# Nanobody design against a MoaF-like protein

The target is a MoaF-like domain-containing protein from Flavobacteriales.

Target sequence: MNTTSKKFYTNSRLKIKMNAIVLEMLFETENKMSFTIIDGGGKIENGYTETVETKVTELRTNLFLITWKEISGTTISQIHDLENKLVYTNITMTNGKFYQTTGTIITHNPY

Starting nanobody, numbered sequentially rather than by an antibody scheme: QVQLVESGGGLVQPGRSLRLSCAASGYTLRYYDMAWYRQAPGKQRELVASIIHIWYIEYADSVKGRFTISRDNGKNTVYLQMNSLKPEDTAVYYCNVDSGKYWGQGTQVTVSS

Structure prediction before any mutation:
């Protein structure tokens, strides 16, 4: 069943690939998500995990905006395009540097 | 007291490889961006590579495909693997953590036949 609300995105588990790094995102509650490095590609340690307080906004069916702040103060905005299996990530650092990158959704388990 | 100590520099022939290391003490690297910069004589310091937490990795165009930045948070260390070295890579290489907040003393890399 395809869902279009924030309530149904809760408990979603996504595996995504970005810059040859594979990570899993678990949306534990409507405002809490944990991500874990599954394969750091020789660049980042496997098993690194962080839990963040998120805001999830449904833009339309199968299209979500997820935003959070990391421990360093860096802010992240991600678009999850479940239909096209794409993730767009905007990264804004405390010193004003700004980065944009695109990743792919390998798997999505809504439960 | 935060310290960053670079190592692994040296004199090498063109086409060879070097691996630079930057070990941190007094600061936990895993949460922050890390970067390598270099400065050749008479030139400004330039970015070589950076790793922005887990989300983004950036390379200078002149080193793409030849250099790889990585980190080992268990050893609190960031690395720069430099392959296919060219004379224009000759510089002092500096480790940087937390967007310019902390710098190492630098390690000399010289590429000459």
């Amino acid at each position: 069943m395809n869902t279009t609300s924030k309530k149904f995105y809760t408990n979603s588990r996504l595996k995504i690939k970005m810059n040859a790094i594979v990570l899993e995102m678990l949306f534990e509650t409507e405002n809490k998500m944990s991500f874990t490095i599954i394969d750091g590609g020789g660049k980042i340690e496997n098993g690194y995990t962080e839990t963040v307080e998120t805001k999830v906004t449904e833009l339309r069916t199968n299209l979500f905006l997820i935003t959070w702040k990391e421990i360093s103060g860096t802010t992240i905005s991600q678009i999850h395009d479940l239909e096209n299996k794409l993730v767009y990530t905007n990264i804004t650092m405390t010193n004003g540097k700004f980065y944009q990158t695109t990743g792919t959704i390998i798997t999505h388990n809504p439960y | 007291q935060v310290q960053l100590v670079e190592s692994g520099g040296g004199l090498v022939q063109p086409g060879r490889s070097l691996r630079l290391s930057c070990a941190a003490s007094g600061y936990t690297l895993r949460y922050y961006d890390m970067a390598w910069y270099r400065q050749a004589p008479g030139k400004q310091r330039e970015l070589v590579a950076s790793i922005i937490h887990i989300w983004y990795i950036e390379y200078a165009d002149s080193v793409k495909g030849r250099f790889t930045i990585s980190r080992d948070n268990g050893k609190n260390t960031v690395y720069l693997q430099m392959n296919s070295l060219k004379p224009e890579d000759t510089a002092v290489y500096y480790c940087n953590v937390d967007s310019g907040k902390y710098w190492g003393q630098g390690t000399q890399v010289t590429v000459s036949s």

Every structure and change in binding described here is computed, not measured.

## CDR2 and the target's strands

Q: What happens with valine in place of the binder's Ile54, threonine in place of Tyr56 and glycine in place of Ser99?

A: The candidate is a poorer predicted binder than the start. Val54 keeps target Ile37 but trades Phe35 and Ile44 for Tyr48. Thr56 only grazes target Ile91 and Tyr99, where tyrosine packs, and Gly99 loses serine's hydrogen bond to target Asn95. Either loss may contribute.

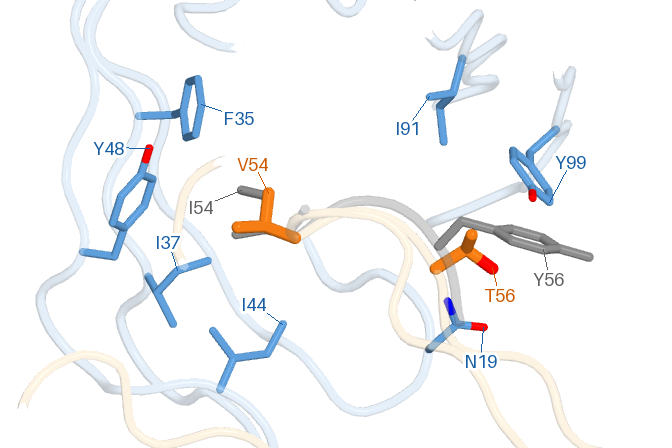
Valine and threonine (orange) in place of Ile54 and Tyr56 (gray), with target Phe35, Ile37 and Tyr99 (blue). Throughout, dashed lines are the polar contacts of just the one model drawn; a bond that most other predictions lack is treated as absent in the text.

Q: And valine in place of Ile54 with leucine in place of Tyr56?

A: The calculation favors this pair, which becomes the incumbent. Val54 rests against target Phe35, Ile37 and Tyr48. Leu56 retains target Tyr99, while binder Ile52 takes over the contact with target Ile91. Both candidates contain Val54, so their difference lies at position 56, position 99 or both.

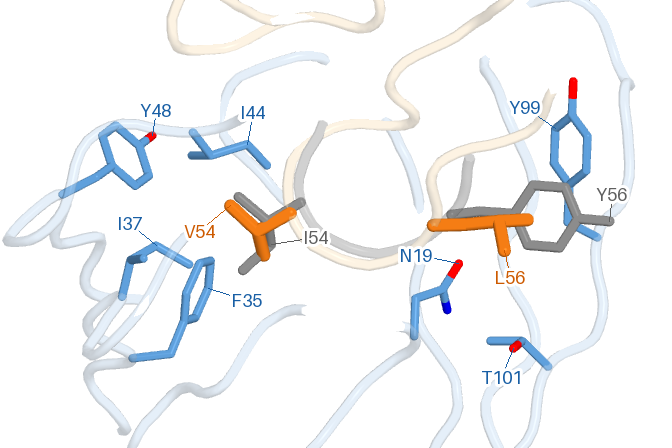
Valine and leucine in place of Ile54 and Tyr56, with target Phe35, Tyr48 and Tyr99.

Q: What about leucine in place of Tyr31 and asparagine in place of Leu56?

A: They are strongly disfavored by the calculation, and no reliable complex emerges. In the incumbent, Tyr31 meets target Ile71 and Leu56 meets target Tyr99. Polar asparagine plausibly covers that aromatic ring less well, though either substitution could be responsible.

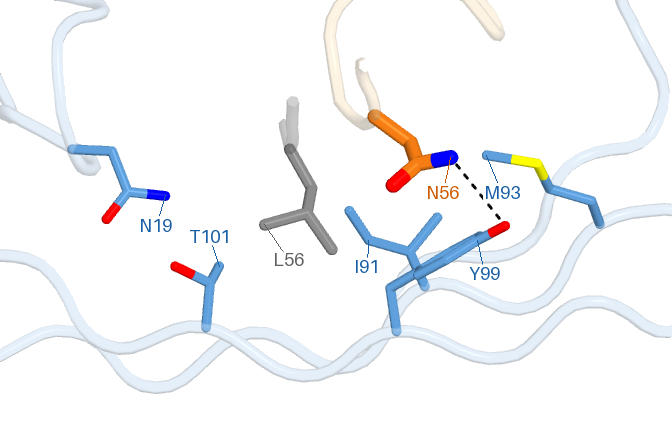
Asparagine in place of Leu56, with target Ile91 and Tyr99.

## CDR2 from target Tyr48 to Tyr99

Q: How do arginine in place of the binder's His53, leucine in place of Glu58 and asparagine in place of Asp98 fare?

A: They are predicted to be beneficial, and all are carried forward. His53 touches target Tyr48 and hydrogen-bonds to Glu50. The longer, positive arginine forms salt bridges with both target Glu50 and Glu70, hydrogen-bonds to Tyr48 and lies against Thr74. Leu58 keeps glutamate's contact with target Tyr99, and Asn98 just reaches target Thr94. Charge pairing is a likely explanation, but it is not tested alone.

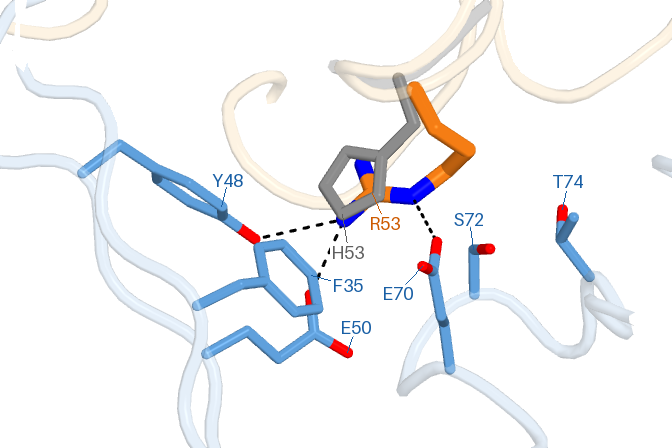
Arginine in place of His53, with target Tyr48, Glu50, Glu70 and Thr74.

Q: What follows from leucine in place of each of Asp33, Val54 and Ile57?

A: The result is a far poorer predicted binder whose placement is uncertain. In the incumbent, Asp33 contacts target Met93, Val54 sits among target Phe35, Ile37 and Tyr48, and Ile57 meets target Ile21 and Lys43. Positions 54 and 57 stay hydrophobic, so the trouble may be side-chain shape or the change at 33.

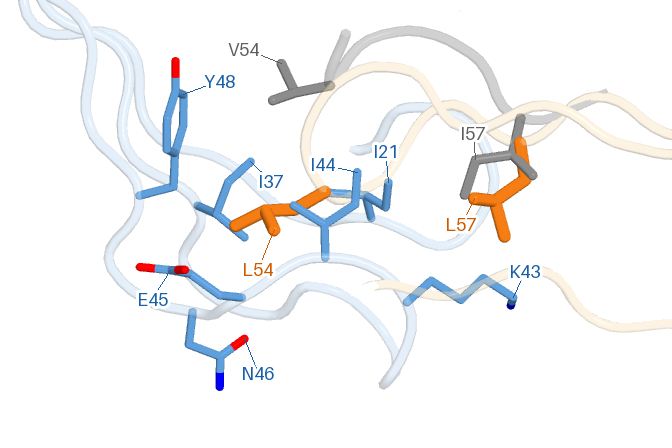
Leucines in place of Val54 and Ile57, overlaid on the earlier pose, with target Ile21, Ile37 and Lys43.

Q: What about tyrosine in place of Leu56, aspartate in place of Asn98 and glycine in place of Ser99?

A: This set is predicted to be deleterious. Tyr56 keeps leucine's contacts with target Tyr99 and Thr101 and adds Asn19. Gly99 gives up packing and a backbone hydrogen bond with target Asn95, although the backbone of Asp98 now bonds there. Binder Trp55 also loses target Met18. Glycine may leave CDR3 too loosely seated.

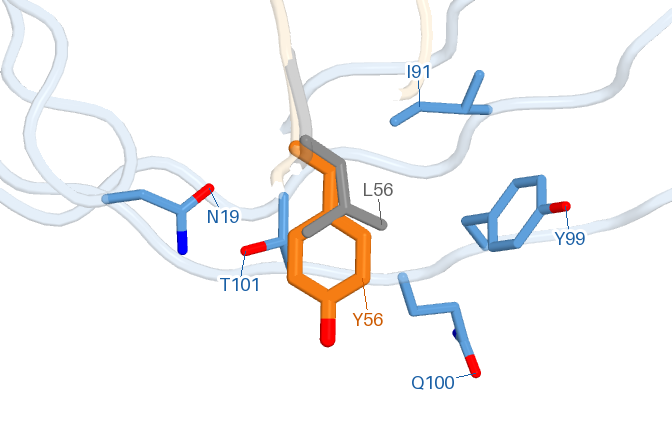
Tyrosine in place of Leu56, with target Asn19, Tyr99 and Thr101.

## The CDR1 side

Q: What comes of lysine in place of Arg30, valine in place of Tyr32 and proline in place of Ile51?

A: The calculation disfavors them. Lys30 still lies against target Tyr48 and adds a backbone hydrogen bond to it. However, Val32 loses target Ser72, Pro51 loses target Ile44, and binder Asp33 and Ile52 both leave target Met93. Proline, lacking a backbone NH, may also distort the start of CDR2.

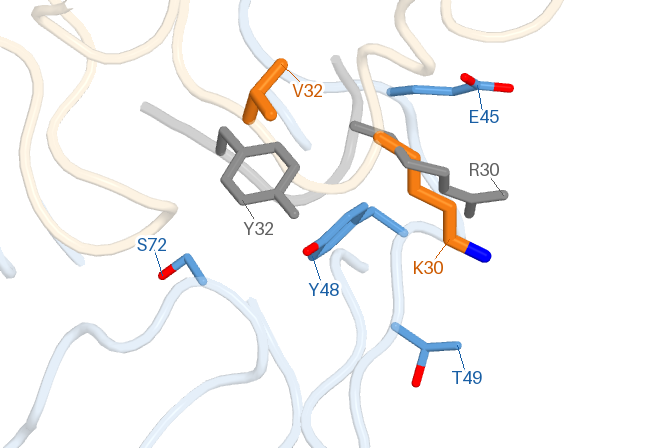
Lysine and valine in place of Arg30 and Tyr32, with target Tyr48 and Ser72.

Q: And leucine in place of both Arg30 and Tyr32, with serine in place of Asp33?

A: This is a much poorer predicted binder, with no dependable bound structure. The incumbent's residues contact target Tyr48, Ser72 and Met93, respectively. Shortening all three may remove too much CDR1 support.

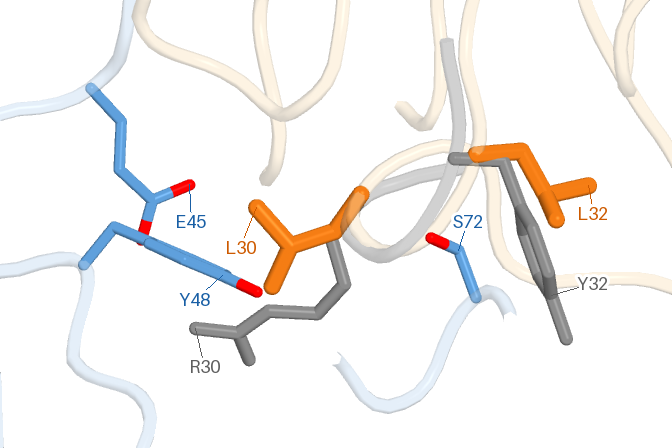
Leucines in place of Arg30 and Tyr32, overlaid on the earlier pose, with target Glu45, Tyr48 and Ser72.

Q: What happens with glycine in place of Tyr31, aspartate in place of Leu58 and asparagine in place of Ser99?

A: The combination is predicted to be highly deleterious. Gly31 has no ring to lay against target Ile71, and Asp58 loses leucine's hold on target Tyr99. Asn99 adds contact with target Met93 and a hydrogen bond to Thr94, but these apparently cannot offset the lost nonpolar packing.

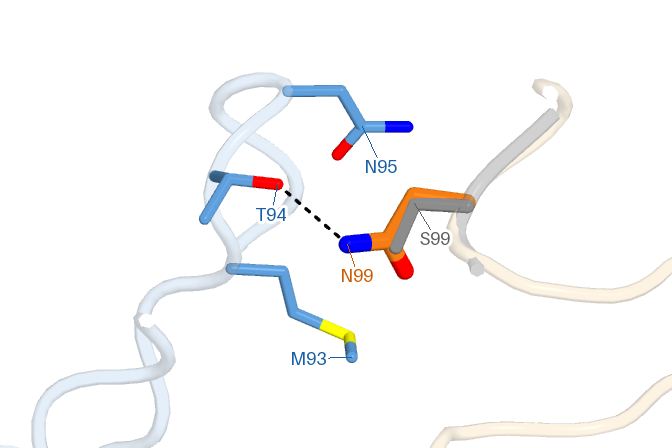
Asparagine in place of Ser99, with target Met93, Thr94 and Asn95.

## The target's acidic patch and Asn95 loop

Q: How do histidine in place of the binder's Arg53 and aspartate in place of both Leu58 and Ser99 fare?

A: They are disfavored by the calculation. His53 hydrogen-bonds to target Tyr48 and Glu50 but makes neither of arginine's salt bridges, and Asp58 only brushes target Tyr99. Those losses seem to outweigh Asp99's packing against target Met93 and its hydrogen bonds with Asn95.

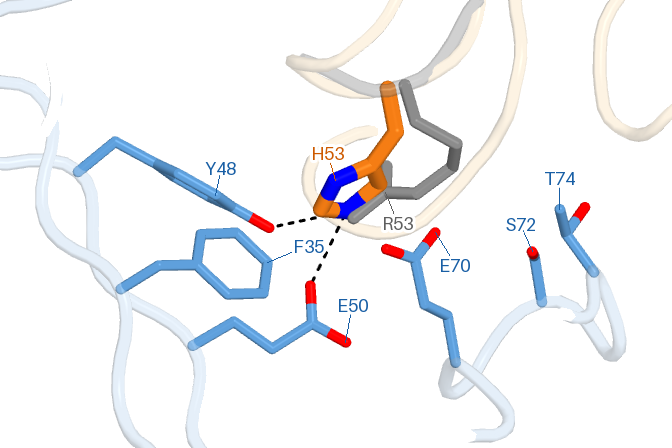
Histidine in place of Arg53, with target Tyr48, Glu50 and Glu70.

Q: What if histidine in place of Arg53 comes with isoleucine in place of Leu56 and aspartate in place of Asn98?

A: This too is a poorer predicted binder. Ile56 adds target Ile91, Asp98 makes no lasting contact, and binder Trp55 loses target Met18. His53 hydrogen-bonds to both target Glu50 and Glu70, which suggests that a mostly neutral ring cannot match arginine's charge even when it reaches the same partners.

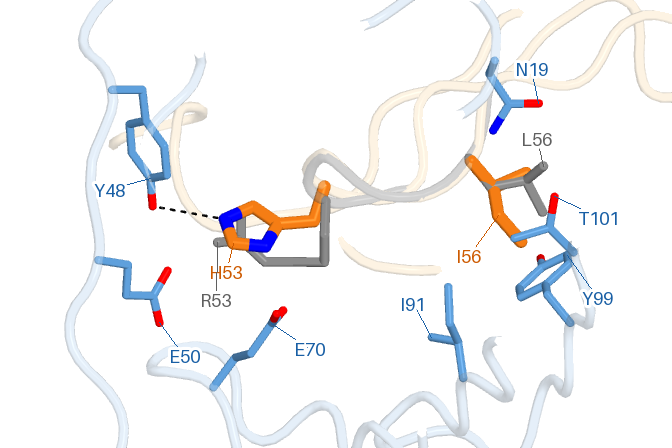
Histidine and isoleucine in place of Arg53 and Leu56, with target Glu50, Glu70, Ile91 and Tyr99.

Q: What about aspartate in place of Thr28, serine in place of Asp33 and glutamate in place of Ser99?

A: This candidate is a better predicted binder and becomes the incumbent. Glu99 preserves serine's packing and backbone hydrogen bond with target Asn95, adds Met93 and forms a salt bridge with Lys97. Binder Ser33 now scarcely reaches that methionine, and binder Ile52 leaves it. The new charge pair plausibly helps. Position 28 has no stable target contact before or after, so contacts cannot explain any part it plays.

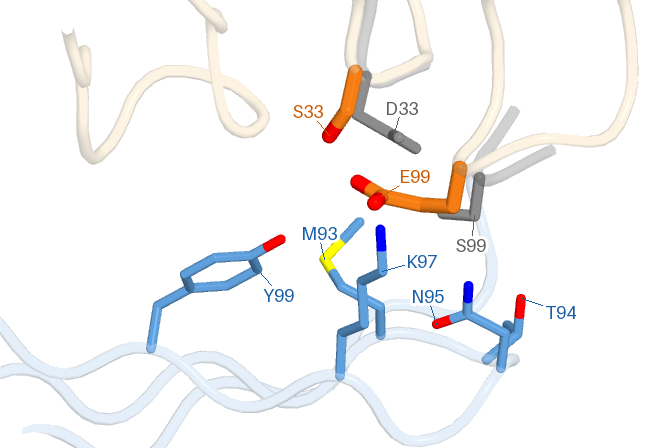
Glutamate and serine in place of Ser99 and Asp33, with target Met93, Asn95 and Lys97.

Q: What follows from tryptophan in place of both Ile52 and Glu99, with histidine in place of Arg53?

A: The calculation strongly disfavors them and settles on no trustworthy arrangement. The charged partners of target Glu50, Glu70 and Lys97 are gone. Tryptophan may also be too bulky where Ile52 fits against target Ile91 and Tyr99.

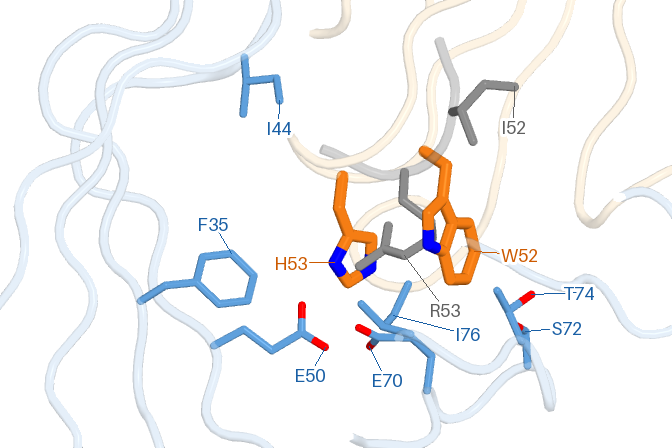
Histidine and tryptophan in place of Arg53 and Ile52, with target Phe35, Glu50 and Glu70.

## CDR2 and its neighboring loops

Q: What comes of glycine in place of Tyr31, phenylalanine in place of Leu56 and aspartate in place of Ile57?

A: They make a far poorer predicted binder. Gly31 loses target Ile71 and most of its contact with Tyr48. Asp57 gains a salt bridge with target Lys43 but gives up Ile21, while Phe56 picks up target Ile91 as binder Ile52 loses it. Binder Arg30 also pairs with target Glu45, yet the new salt bridges apparently fail to replace the missing packing.

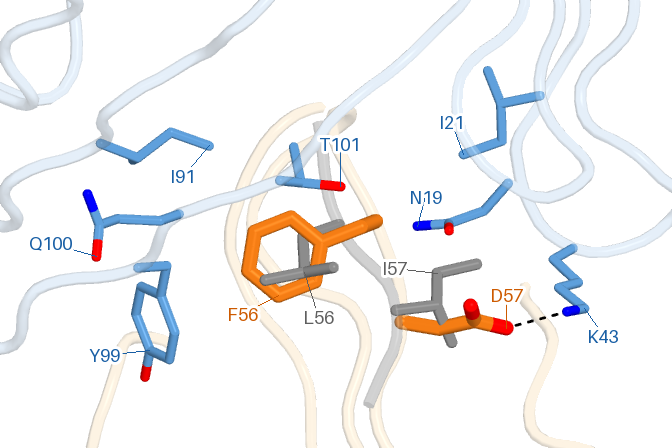
Phenylalanine and aspartate in place of Leu56 and Ile57, with target Ile21, Lys43, Ile91 and Tyr99.

Q: And leucine in place of Ile52, lysine in place of Arg53 and glycine in place of Glu99?

A: These are predicted to be severely deleterious, and the binder cannot be placed with confidence. Glycine cannot reproduce glutamate's salt bridge with target Lys97. Leucine's different branching may fit target Ile91 and Tyr99 less well, and lysine keeps arginine's charge without its broad hydrogen-bonding group.

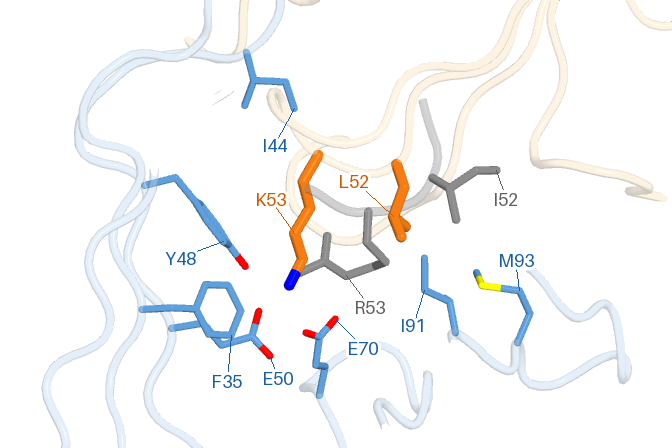
Lysine and leucine in place of Arg53 and Ile52, overlaid on the earlier pose, with target Glu50, Glu70 and Ile91.

Q: How does histidine in place of Tyr32 fare with lysine in place of Arg53?

A: The pair is disfavored by the calculation. His32 still touches target Ser72. Lys53 keeps the salt bridges with target Glu50 and Glu70 but loses the hydrogen bond to Tyr48 and the contact with Thr74. Arginine may therefore supply more than charge, although His32 could share the blame.

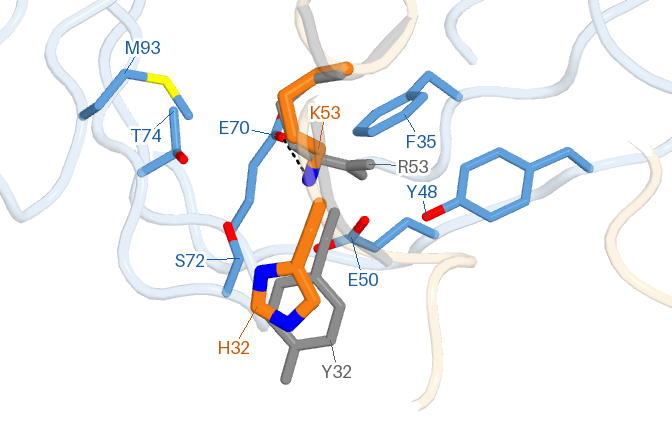
Lysine and histidine in place of Arg53 and Tyr32, with target Glu50, Glu70 and Ser72.

Q: What happens with histidine in place of Ile51, glycine in place of Leu56 and leucine in place of Glu99?

A: The candidate is a much poorer predicted binder and yields no credible complex. It alters the side chain that meets target Ile44, deletes one that covers target Tyr99 and removes the charge facing target Lys97. Their separate effects are unknown.

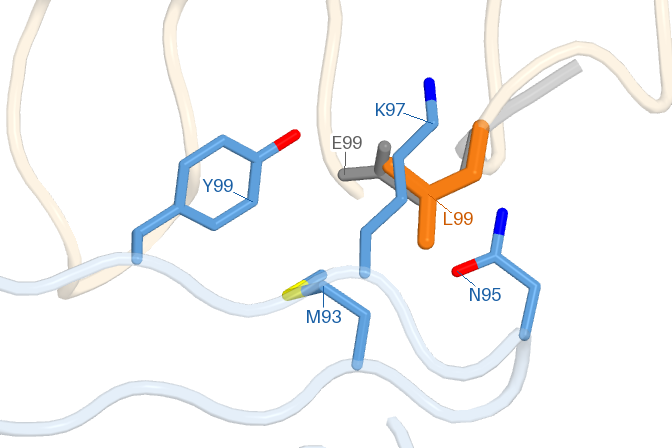
Leucine in place of Glu99, overlaid on the earlier pose, with target Met93, Asn95 and Lys97.

## The whole interface

The best design is the incumbent carrying Asp28, Ser33, Arg53, Val54, Leu56, Leu58, Asn98 and Glu99. It is a far better predicted binder than the start, and its interface is modelled with confidence.

Final sequence: QVQLVESGGGLVQPGRSLRLSCAASGYDLRYYSMAWYRQAPGKQRELVASIIRVWLILYADSVKGRFTISRDNGKNTVYLQMNSLKPEDTAVYYCNVNEGKYWGQGTQVTVSS

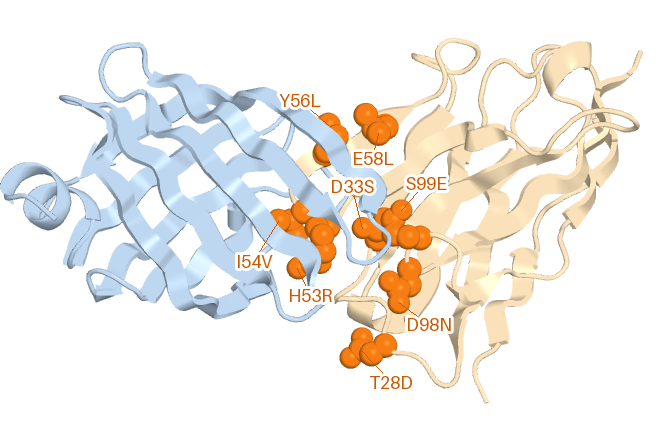
The final complex, with the target pale blue, the binder pale orange and side chains that differ from the start as orange spheres.

## What this target wants

The predictions favor a largely hydrophobic CDR2. Binder Trp55 lies among target Leu23, Phe35, Trp68, Ile76 and Ile91 and hydrogen-bonds to Glu70. It is never substituted, so its importance is inferred from structure alone. Around it, the favored design uses aliphatic side chains: Val54 against target Phe35 and Ile37, Ile51 against target Ile44, Ile57 against target Ile21, and Ile52, Leu56 and Leu58 around target Tyr99.

The predictions also favor long, complementary charged side chains: arginine at binder position 53 for target Glu50 and Glu70, and glutamate at 99 for target Lys97. In CDR1, large side chains at 30 to 32 cover target Tyr48, Ile71 and Ser72, while the binder's framework makes backbone hydrogen bonds to target Lys43 and Glu45.

Candidates are disfavored when they carry glycine at binder position 31, 56 or 99, small polar residues at 56, aspartate at 57 or 58, or histidine or lysine in place of Arg53. Every candidate combines substitutions, so these preferences remain inferences. Taken together, the predictions favor adding charge pairs while keeping the surrounding nonpolar packing.